# Mutating a nanobody against a Brevibacterium DUF47 protein

The target is a DUF47 domain-containing protein from Brevibacterium.

Target sequence: MRLRRTPQDTQLFARCTELAELIQGCNLVLAELSGIPADARQQAGARMQELTDQADAALGAITRQLRENYITPLDRGDFFALADHLREVCYQLESVSFAMTSQVFDELPAGVPEMLAVLSHQSDQTLRMTRRLQGHYDQWDYVETMDRLHLRAISLSQSIADAVPLSRRGLTYTAASMQLASSFTQASASFKDVGRIAAAIALKES

Starting nanobody, numbered sequentially along the chain: QVQLVESGGGLVQPGRSLRLSCAASGYSISLSGVAWYRQAPGKQRELVASISFLGGTDYADSVKGRFTISRDNGKNTVYLQMNSLKPEDTAVYYCNVLSRDYWGQGTQVTVSS

Folding the sequences together gives this model.
Amino acid sequence: MRLRRTPQDTQLFARCTELAELIQGCNLVLAELSGIPADARQQAGARMQELTDQADAALGAITRQLRENYITPLDRGDFFALADHLREVCYQLESVSFAMTSQVFDELPAGVPEMLAVLSHQSDQTLRMTRRLQGHYDQWDYVETMDRLHLRAISLSQSIADAVPLSRRGLTYTAASMQLASSFTQASASFKDVGRIAAAIALKES
Amino acid sequence: QVQLVESGGGLVQPGRSLRLSCAASGYSISLSGVAWYRQAPGKQRELVASISFLGGTDYADSVKGRFTISRDNGKNTVYLQMNSLKPEDTAVYYCNVLSRDYWGQGTQVTVSS
Repeated sequence: MRLRRTPQDTQLFARCTELAELIQGCNLVLAELSGIPADARQQAGARMQELTDQADAALGAITRQLRENYITPLDRGDFFALADHLREVCYQLESVSFAMTSQVFDELPAGVPEMLAVLSHQSDQTLRMTRRLQGHYDQWDYVETMDRLHLRAISLSQSIADAVPLSRRGLTYTAASMQLASSFTQASASFKDVGRIAAAIALKES
Repeated sequence: QVQLVESGGGLVQPGRSLRLSCAASGYSISLSGVAWYRQAPGKQRELVASISFLGGTDYADSVKGRFTISRDNGKNTVYLQMNSLKPEDTAVYYCNVLSRDYWGQGTQVTVSS
């Protein structure tokens, strides 16, 4: 059923999947931040930096393996680009966590749970994509899903921005809310960028 | 200094069970994925099971339903429960911290009549 695989190939894909699992870890921190009091958010957000440090280490392990092996299961540039963009998602989720910890938010703006659900869905599909990647290079369903979810993220971010003047909470609250909305859109866009790399792989391997 | 120590290997008859342990020192595994690999004589090292820091697990098809990976972050240890052992499971078993590429020395498992 599956093509014969080498242990070094399997390890490379397992490390790629670890990056997607770190992305899931980042989403769990965001979910926690949304459910705790404002004065506790900075503490929970600090775990995000540990996750991004691990994402950097995982990219380092992948890069070393690609440099040391002359034969790889995919184009080594595509594999590196995929791993690097997965790591970048972790950094974009860290930016969301930072925006969520603004002291002006006694309560987070309306719409935050819906946006977190979009990011969580993008994360789950990205993990599924990485687990299937060895032997299934043609994942157009993943590419379409990342595009669709990003359009939803844009719409939700616009709804957050539209609601802010109606809150009448002042310029500091307005600025923090706009930064948060922007950080959500950029995080969702980073998942779409992973989808672009998956599309490039599908085109080259077809 | 980081060290991973595998233990729990041995000689067992087919159908029996073993539990392997991988104890880490000098590094906390609480935010790391850990995998078990095995290498049979004359064969390449293969992935057997992995566990993410969130507790998500994955298994090679050849061991699915028979092997269970688990973690105890308080003891800084990962386990591999191996049930219904077959002669094909004979190998040196290694643990690996994926993101840091730390490896243990391995523990021998031999399944033989």

All structures and binding changes here are computed predictions, and none is confirmed by measurement.

## CDR3 and CDR2 against the target's helices

If we put tyrosine in place of the binder's Leu98, in CDR3, do we lose affinity?

Result: Yes, predicted affinity falls sharply. Leu98 makes a backbone hydrogen bond to the target's Arg15, whereas the candidate finds no reliable binding position. The aromatic ring may be too bulky to let the loop sit close.

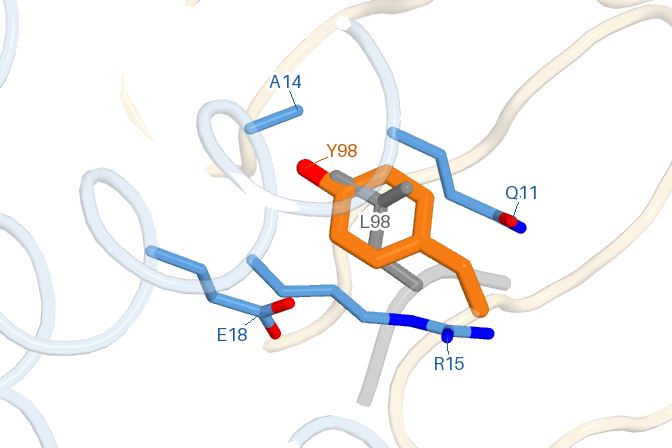
Tyrosine in place of Leu98 near the target's Ala14, Arg15 and Glu18, with the old side chain gray, the new one orange and target residues blue. Only one of the repeated predictions is pictured each time, with dashes for its possible hydrogen bonds; only those that persist from model to model count as bonds in the text.

How would valine in place of Phe53, in CDR2, change the interaction with the target?

Result: It would weaken it greatly, by prediction. Phe53 rests against the target's Glu21 and Leu22, and with valine the complex becomes uncertain. Valine is also hydrophobic, but probably too short to cover that surface.

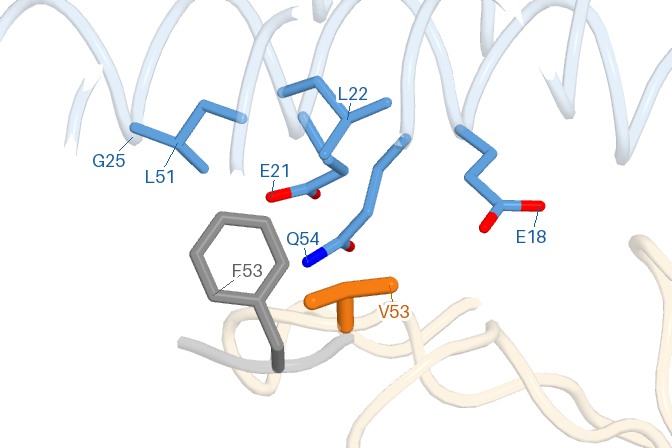
Valine in place of Phe53, near the target's Glu21, Leu22, Gly25 and Leu51.

Rate asparagine in place of Gly56, in CDR2: helps, hurts, or neutral?

Result: It helps predicted binding. Glycine has no lasting target contact, while asparagine hydrogen-bonds to the target's Glu21 and lies against both Glu21 and Arg131. A neutral amide seems well suited to these opposite charges. This candidate becomes the current lead.

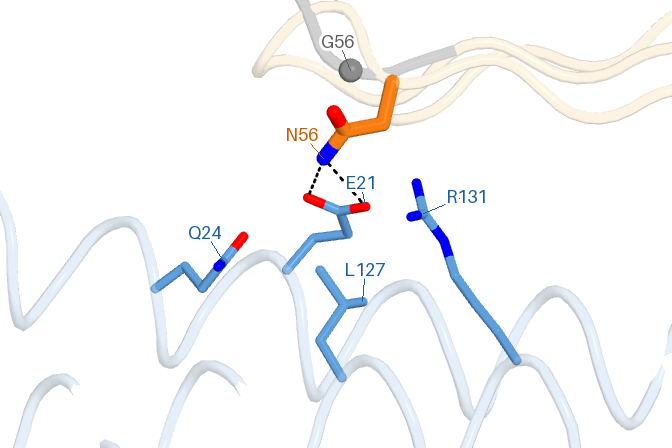
Asparagine in place of Gly56, near the target's Glu21 and Arg131.

## CDR1 and the CDR2 edge

With aspartate in place of Gly33, in CDR1, and alanine in place of Asn56, would the binder hold the target more firmly?

Result: No, far less firmly in the model, with no dependable placement. Gly33's backbone hydrogen-bonds to the target's Glu18, which could repel an aspartate. Alanine also lacks the amide that bonds to the target's Glu21, so either mutation may contribute.

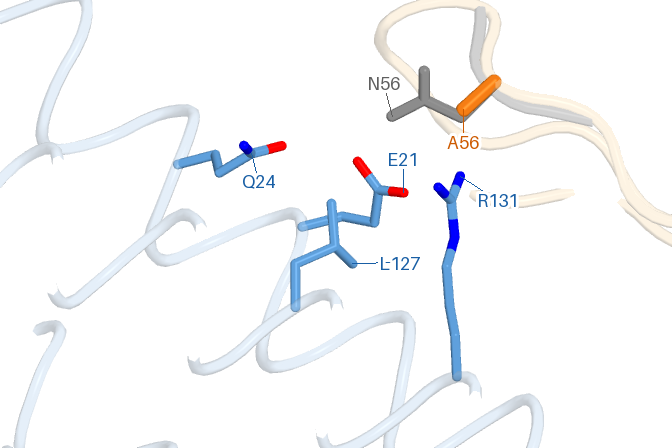
Alanine in place of Asn56, overlaid on the earlier design's pose near the target's Glu21 and Arg131.

How is the thermodynamic favourability of binding affected by methionine in place of Val34, in CDR1, together with serine in place of Asn56?

Result: It is predicted to go down. Serine hydrogen-bonds to the target's Arg131 but gives up asparagine's bond to Glu21 and its packing, perhaps through shorter reach. Neither residue at binder position 34 keeps a target contact, though methionine could act indirectly.

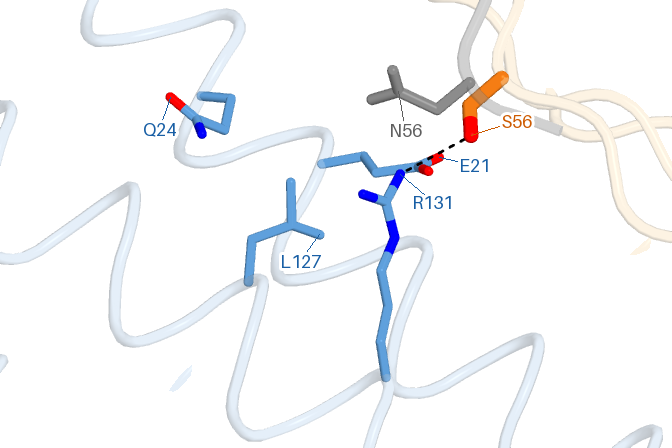
Serine in place of Asn56, near the target's Glu21 and Arg131.

## CDR2 and CDR3 around the target's Arg15 and Glu21

If we put arginine in place of Asn56 and aspartate in place of Leu98, do we lose affinity?

Result: Yes, the predicted loss is large, and the binder's position is unresolved. Asn56 adjoins the target's Glu21 and Arg131, and Leu98 leans on its Arg15. Each new charge could find a partner, but could also meet repulsion, from the target's Arg131 and Glu18 respectively. The two effects cannot be separated.

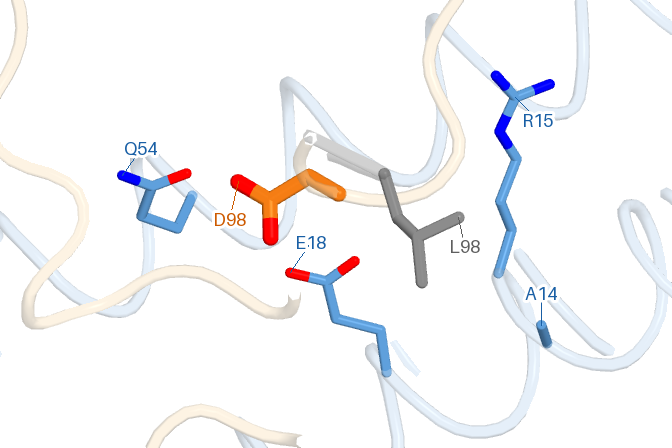
Aspartate in place of Leu98, overlaid on the earlier design's pose near the target's Arg15 and Glu18.

How would arginine in place of Phe53, plus arginine in place of Asn96 in CDR3, change the interaction?

Result: It would be expected to weaken it severely, as no convincing complex emerges. In the current lead, Phe53 covers the target's Glu21, Leu22, Gly25 and Leu51, a largely nonpolar patch unlikely to welcome a charge. Asn96 only grazes the target's Gln11 and Arg15, and Arg15 might repel an arginine there.

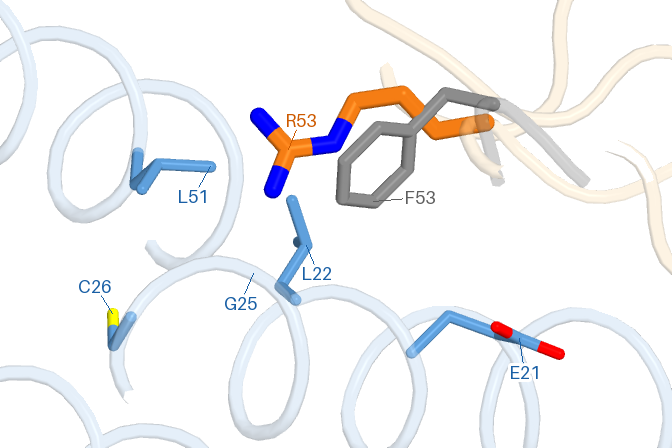
Arginine in place of Phe53, overlaid on the earlier design's pose near the target's Leu22, Gly25 and Leu51.

## CDR3 and CDR1 around the target's Gln54 and Glu18

Rate tyrosine in place of Arg100, in CDR3: helps, hurts, or neutral?

Result: It hurts computed binding. Tyrosine keeps arginine's contact with the target's Ala57 but loses its hydrogen bond to Gln54. The binder's Ser99 also slips off the target's Ala58, suggesting that the rigid ring shifts the loop.

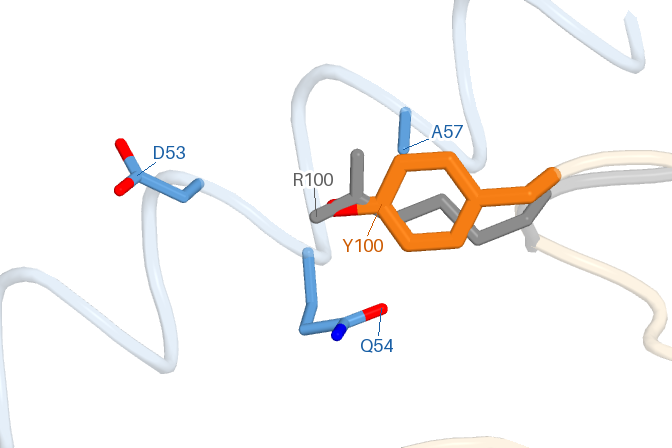
Tyrosine in place of Arg100, near the target's Gln54 and Ala57.

With glutamine in place of Leu31, in CDR1, would the binder hold on more firmly?

Result: No, the predicted hold is much weaker. Leucine nestles against the target's Glu50 and Gln54, while glutamine merely brushes these and Leu51. Polar residues have hydrocarbon stretches too, and leucine probably fits against them better.

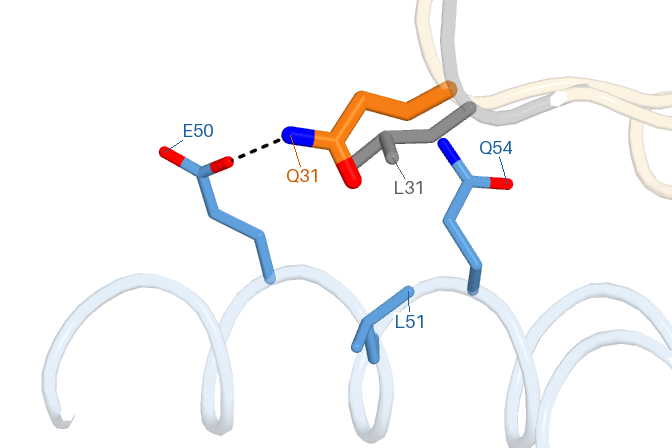
Glutamine in place of Leu31, near the target's Glu50, Leu51 and Gln54.

How is the favourability of binding affected by alanine in place of Leu98?

Result: It drops steeply in the prediction, leaving no trustworthy pose. Leu98 both presses against the target's Arg15 and bonds to it through the backbone. Alanine could in principle keep that bond, so the missing side-chain bulk probably matters.

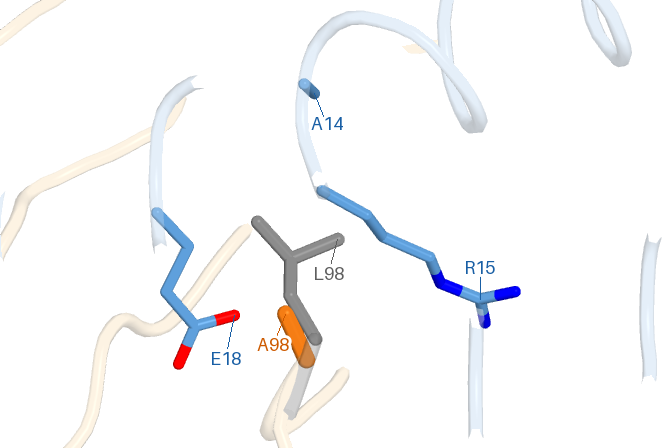
Alanine in place of Leu98, near the target's Ala14, Arg15 and Glu18.

If we put serine in place of Gly33 and alanine in place of Ser99, in CDR3, do we lose affinity?

Result: No, we gain predicted affinity. Both positions keep their backbone hydrogen bonds to the target's Glu18, and Ser33 adds packing against it. Ala99 gives up a hydrogen bond to the target's Gln54 but now touches Ala57 as well as Ala58. A closer fit of small side chains may explain the gain, though neither mutation is tested alone. Both carry forward in the current lead.

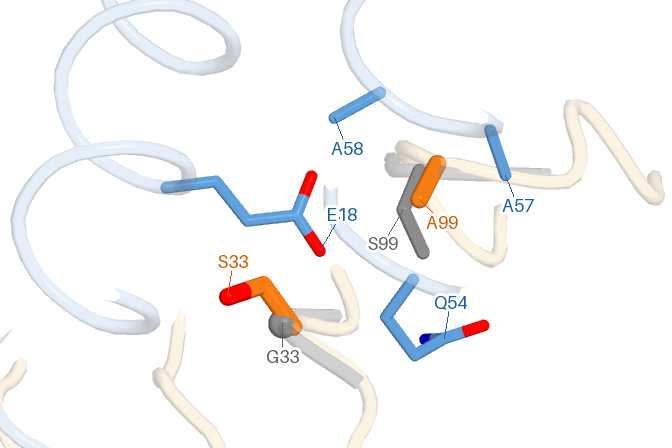
Serine in place of Gly33 and alanine in place of Ser99, near the target's Glu18, Gln54, Ala57 and Ala58.

## The loops across both sides of the site

How would serine in place of Asn56, with glutamate in place of Arg100, change the interaction?

Result: It would weaken it greatly in the model, which cannot place the binder with confidence. Asn56 bonds to the target's Glu21, and Arg100 bonds to its Gln54 and touches Ala57. Both side chains are lost, and glutamate may be repelled by the target's nearby Glu50 and Asp53.

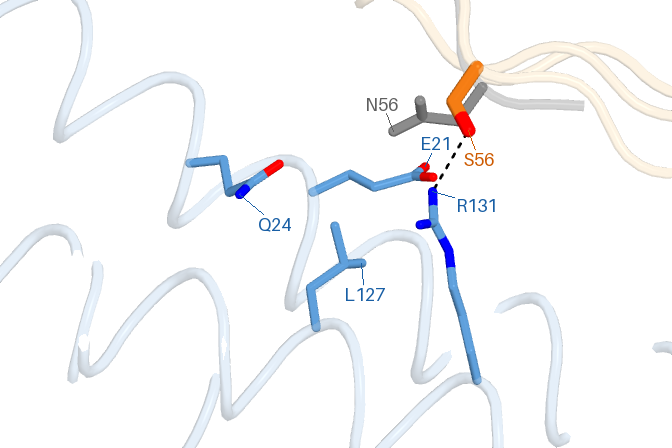
Serine in place of Asn56, near the target's Glu21 and Arg131.

Rate serine in place of Leu54, in CDR2, with isoleucine in place of Leu98: helps, hurts, or neutral?

Result: It helps predicted binding greatly. Leu54 lies on the target's Gln24, whereas serine only skims Glu21, Gln24 and Leu28. Ile98 packs against the target's Arg15 and Glu18 rather than Ala14 and Arg15, and the backbone bond to Arg15 disappears.

Elsewhere, the binder's Tyr27 switches its hydrogen bond from the target's Gln54 to Glu50. Ser33 trades its backbone bond and packing with the target's Glu18 for a side-chain hydrogen bond, and Ala99 gains packing on that glutamate. The loops seem to resettle, so neither mutation can take sole credit. Both join the current lead.

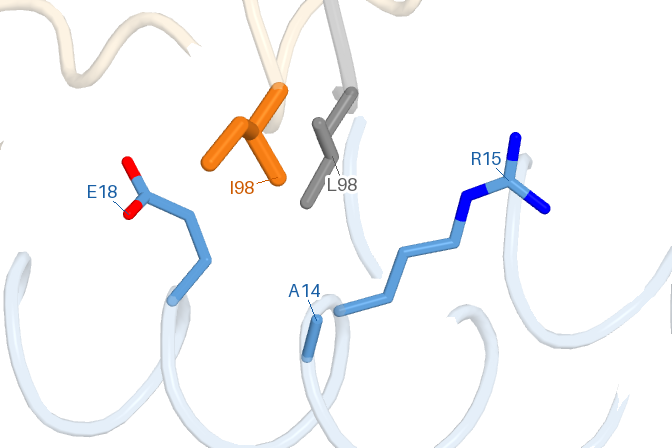
Isoleucine in place of Leu98, near the target's Ala14, Arg15 and Glu18.

With glutamate in place of Phe53 and glutamate in place of Ala99, would the binder hold on more firmly?

Result: No, it is predicted to hold far less firmly, with no well-defined position. Phe53 covers the patch beside the target's Glu21, while Ala99 tucks against its Glu18 and Gln54 and bonds backbone to backbone with Ala58. Each mutation brings an acid close to another acid, probably adding repulsion to a poorer fit.

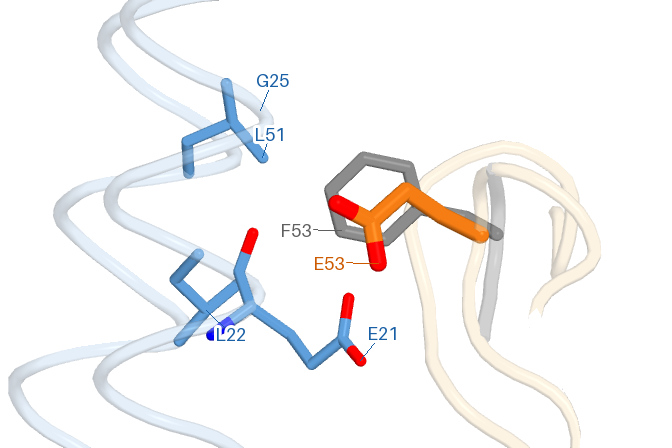
Glutamate in place of Phe53, overlaid on the earlier design's pose near the target's Glu21, Leu22, Gly25 and Leu51.

How is the favourability of binding affected by arginine in place of Leu31 and methionine in place of Ser54?

Result: It is computed to fall a long way, and no clear binding mode remains. Leu31 sits against the target's Arg47 and Glu50, with a backbone bond to Gln54, and arginine may disrupt that fit or repel Arg47. Ser54 makes only glancing contact, so methionine might crowd that edge. Their shares are unknown.

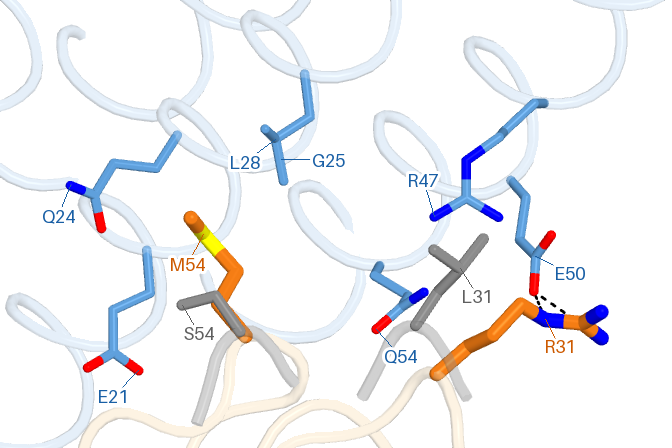
Arginine in place of Leu31 and methionine in place of Ser54, near the target's Gln24, Leu28, Arg47 and Glu50.

## What the target wants from a binder

The best design carries the mutations to Ser33, Ser54, Asn56, Ile98 and Ala99. It has a confidently modelled interface and is predicted to bind far better than the start.

Final sequence: QVQLVESGGGLVQPGRSLRLSCAASGYSISLSSVAWYRQAPGKQRELVASISFSGNTDYADSVKGRFTISRDNGKNTVYLQMNSLKPEDTAVYYCNVIARDYWGQGTQVTVSS

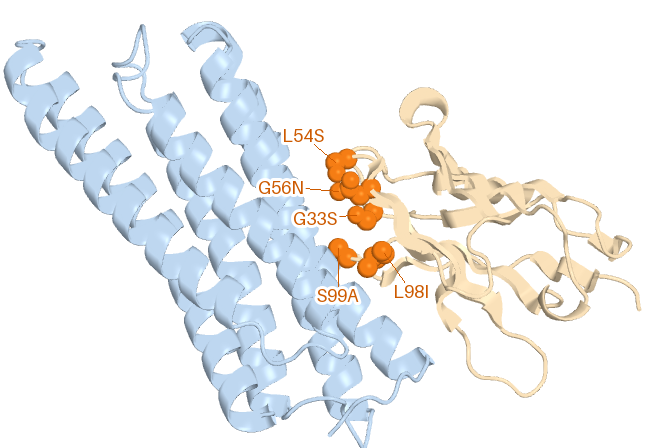
The final complex, with the target pale blue, the binder pale orange and side chains that differ from the start as orange spheres.

The predictions favor three hydrophobic anchors on the binder: an aromatic Phe53 over the target's Leu22, Gly25 and Leu51, Leu31 against its Arg47 and Glu50, and a branched aliphatic residue at position 98 against its Arg15 and Glu18. Isoleucine is favored there, though only tested alongside Ser54.

They also favor small, uncharged residues at binder positions 33 and 99, around the target's Glu18, and asparagine at 56, which finishes against the target's Arg131. The binder's Arg100 forms a salt bridge with the target's Glu50, and its unmutated Asp101 pairs with the target's Arg15 and Arg64.

The predictions argue against shrinking the anchors, making them polar, placing a bulky ring at 98 or replacing Arg100. Every candidate that introduces a charged residue fares far worse, although each carries two mutations. Even on this charged surface, close fit appears to matter more than added charge.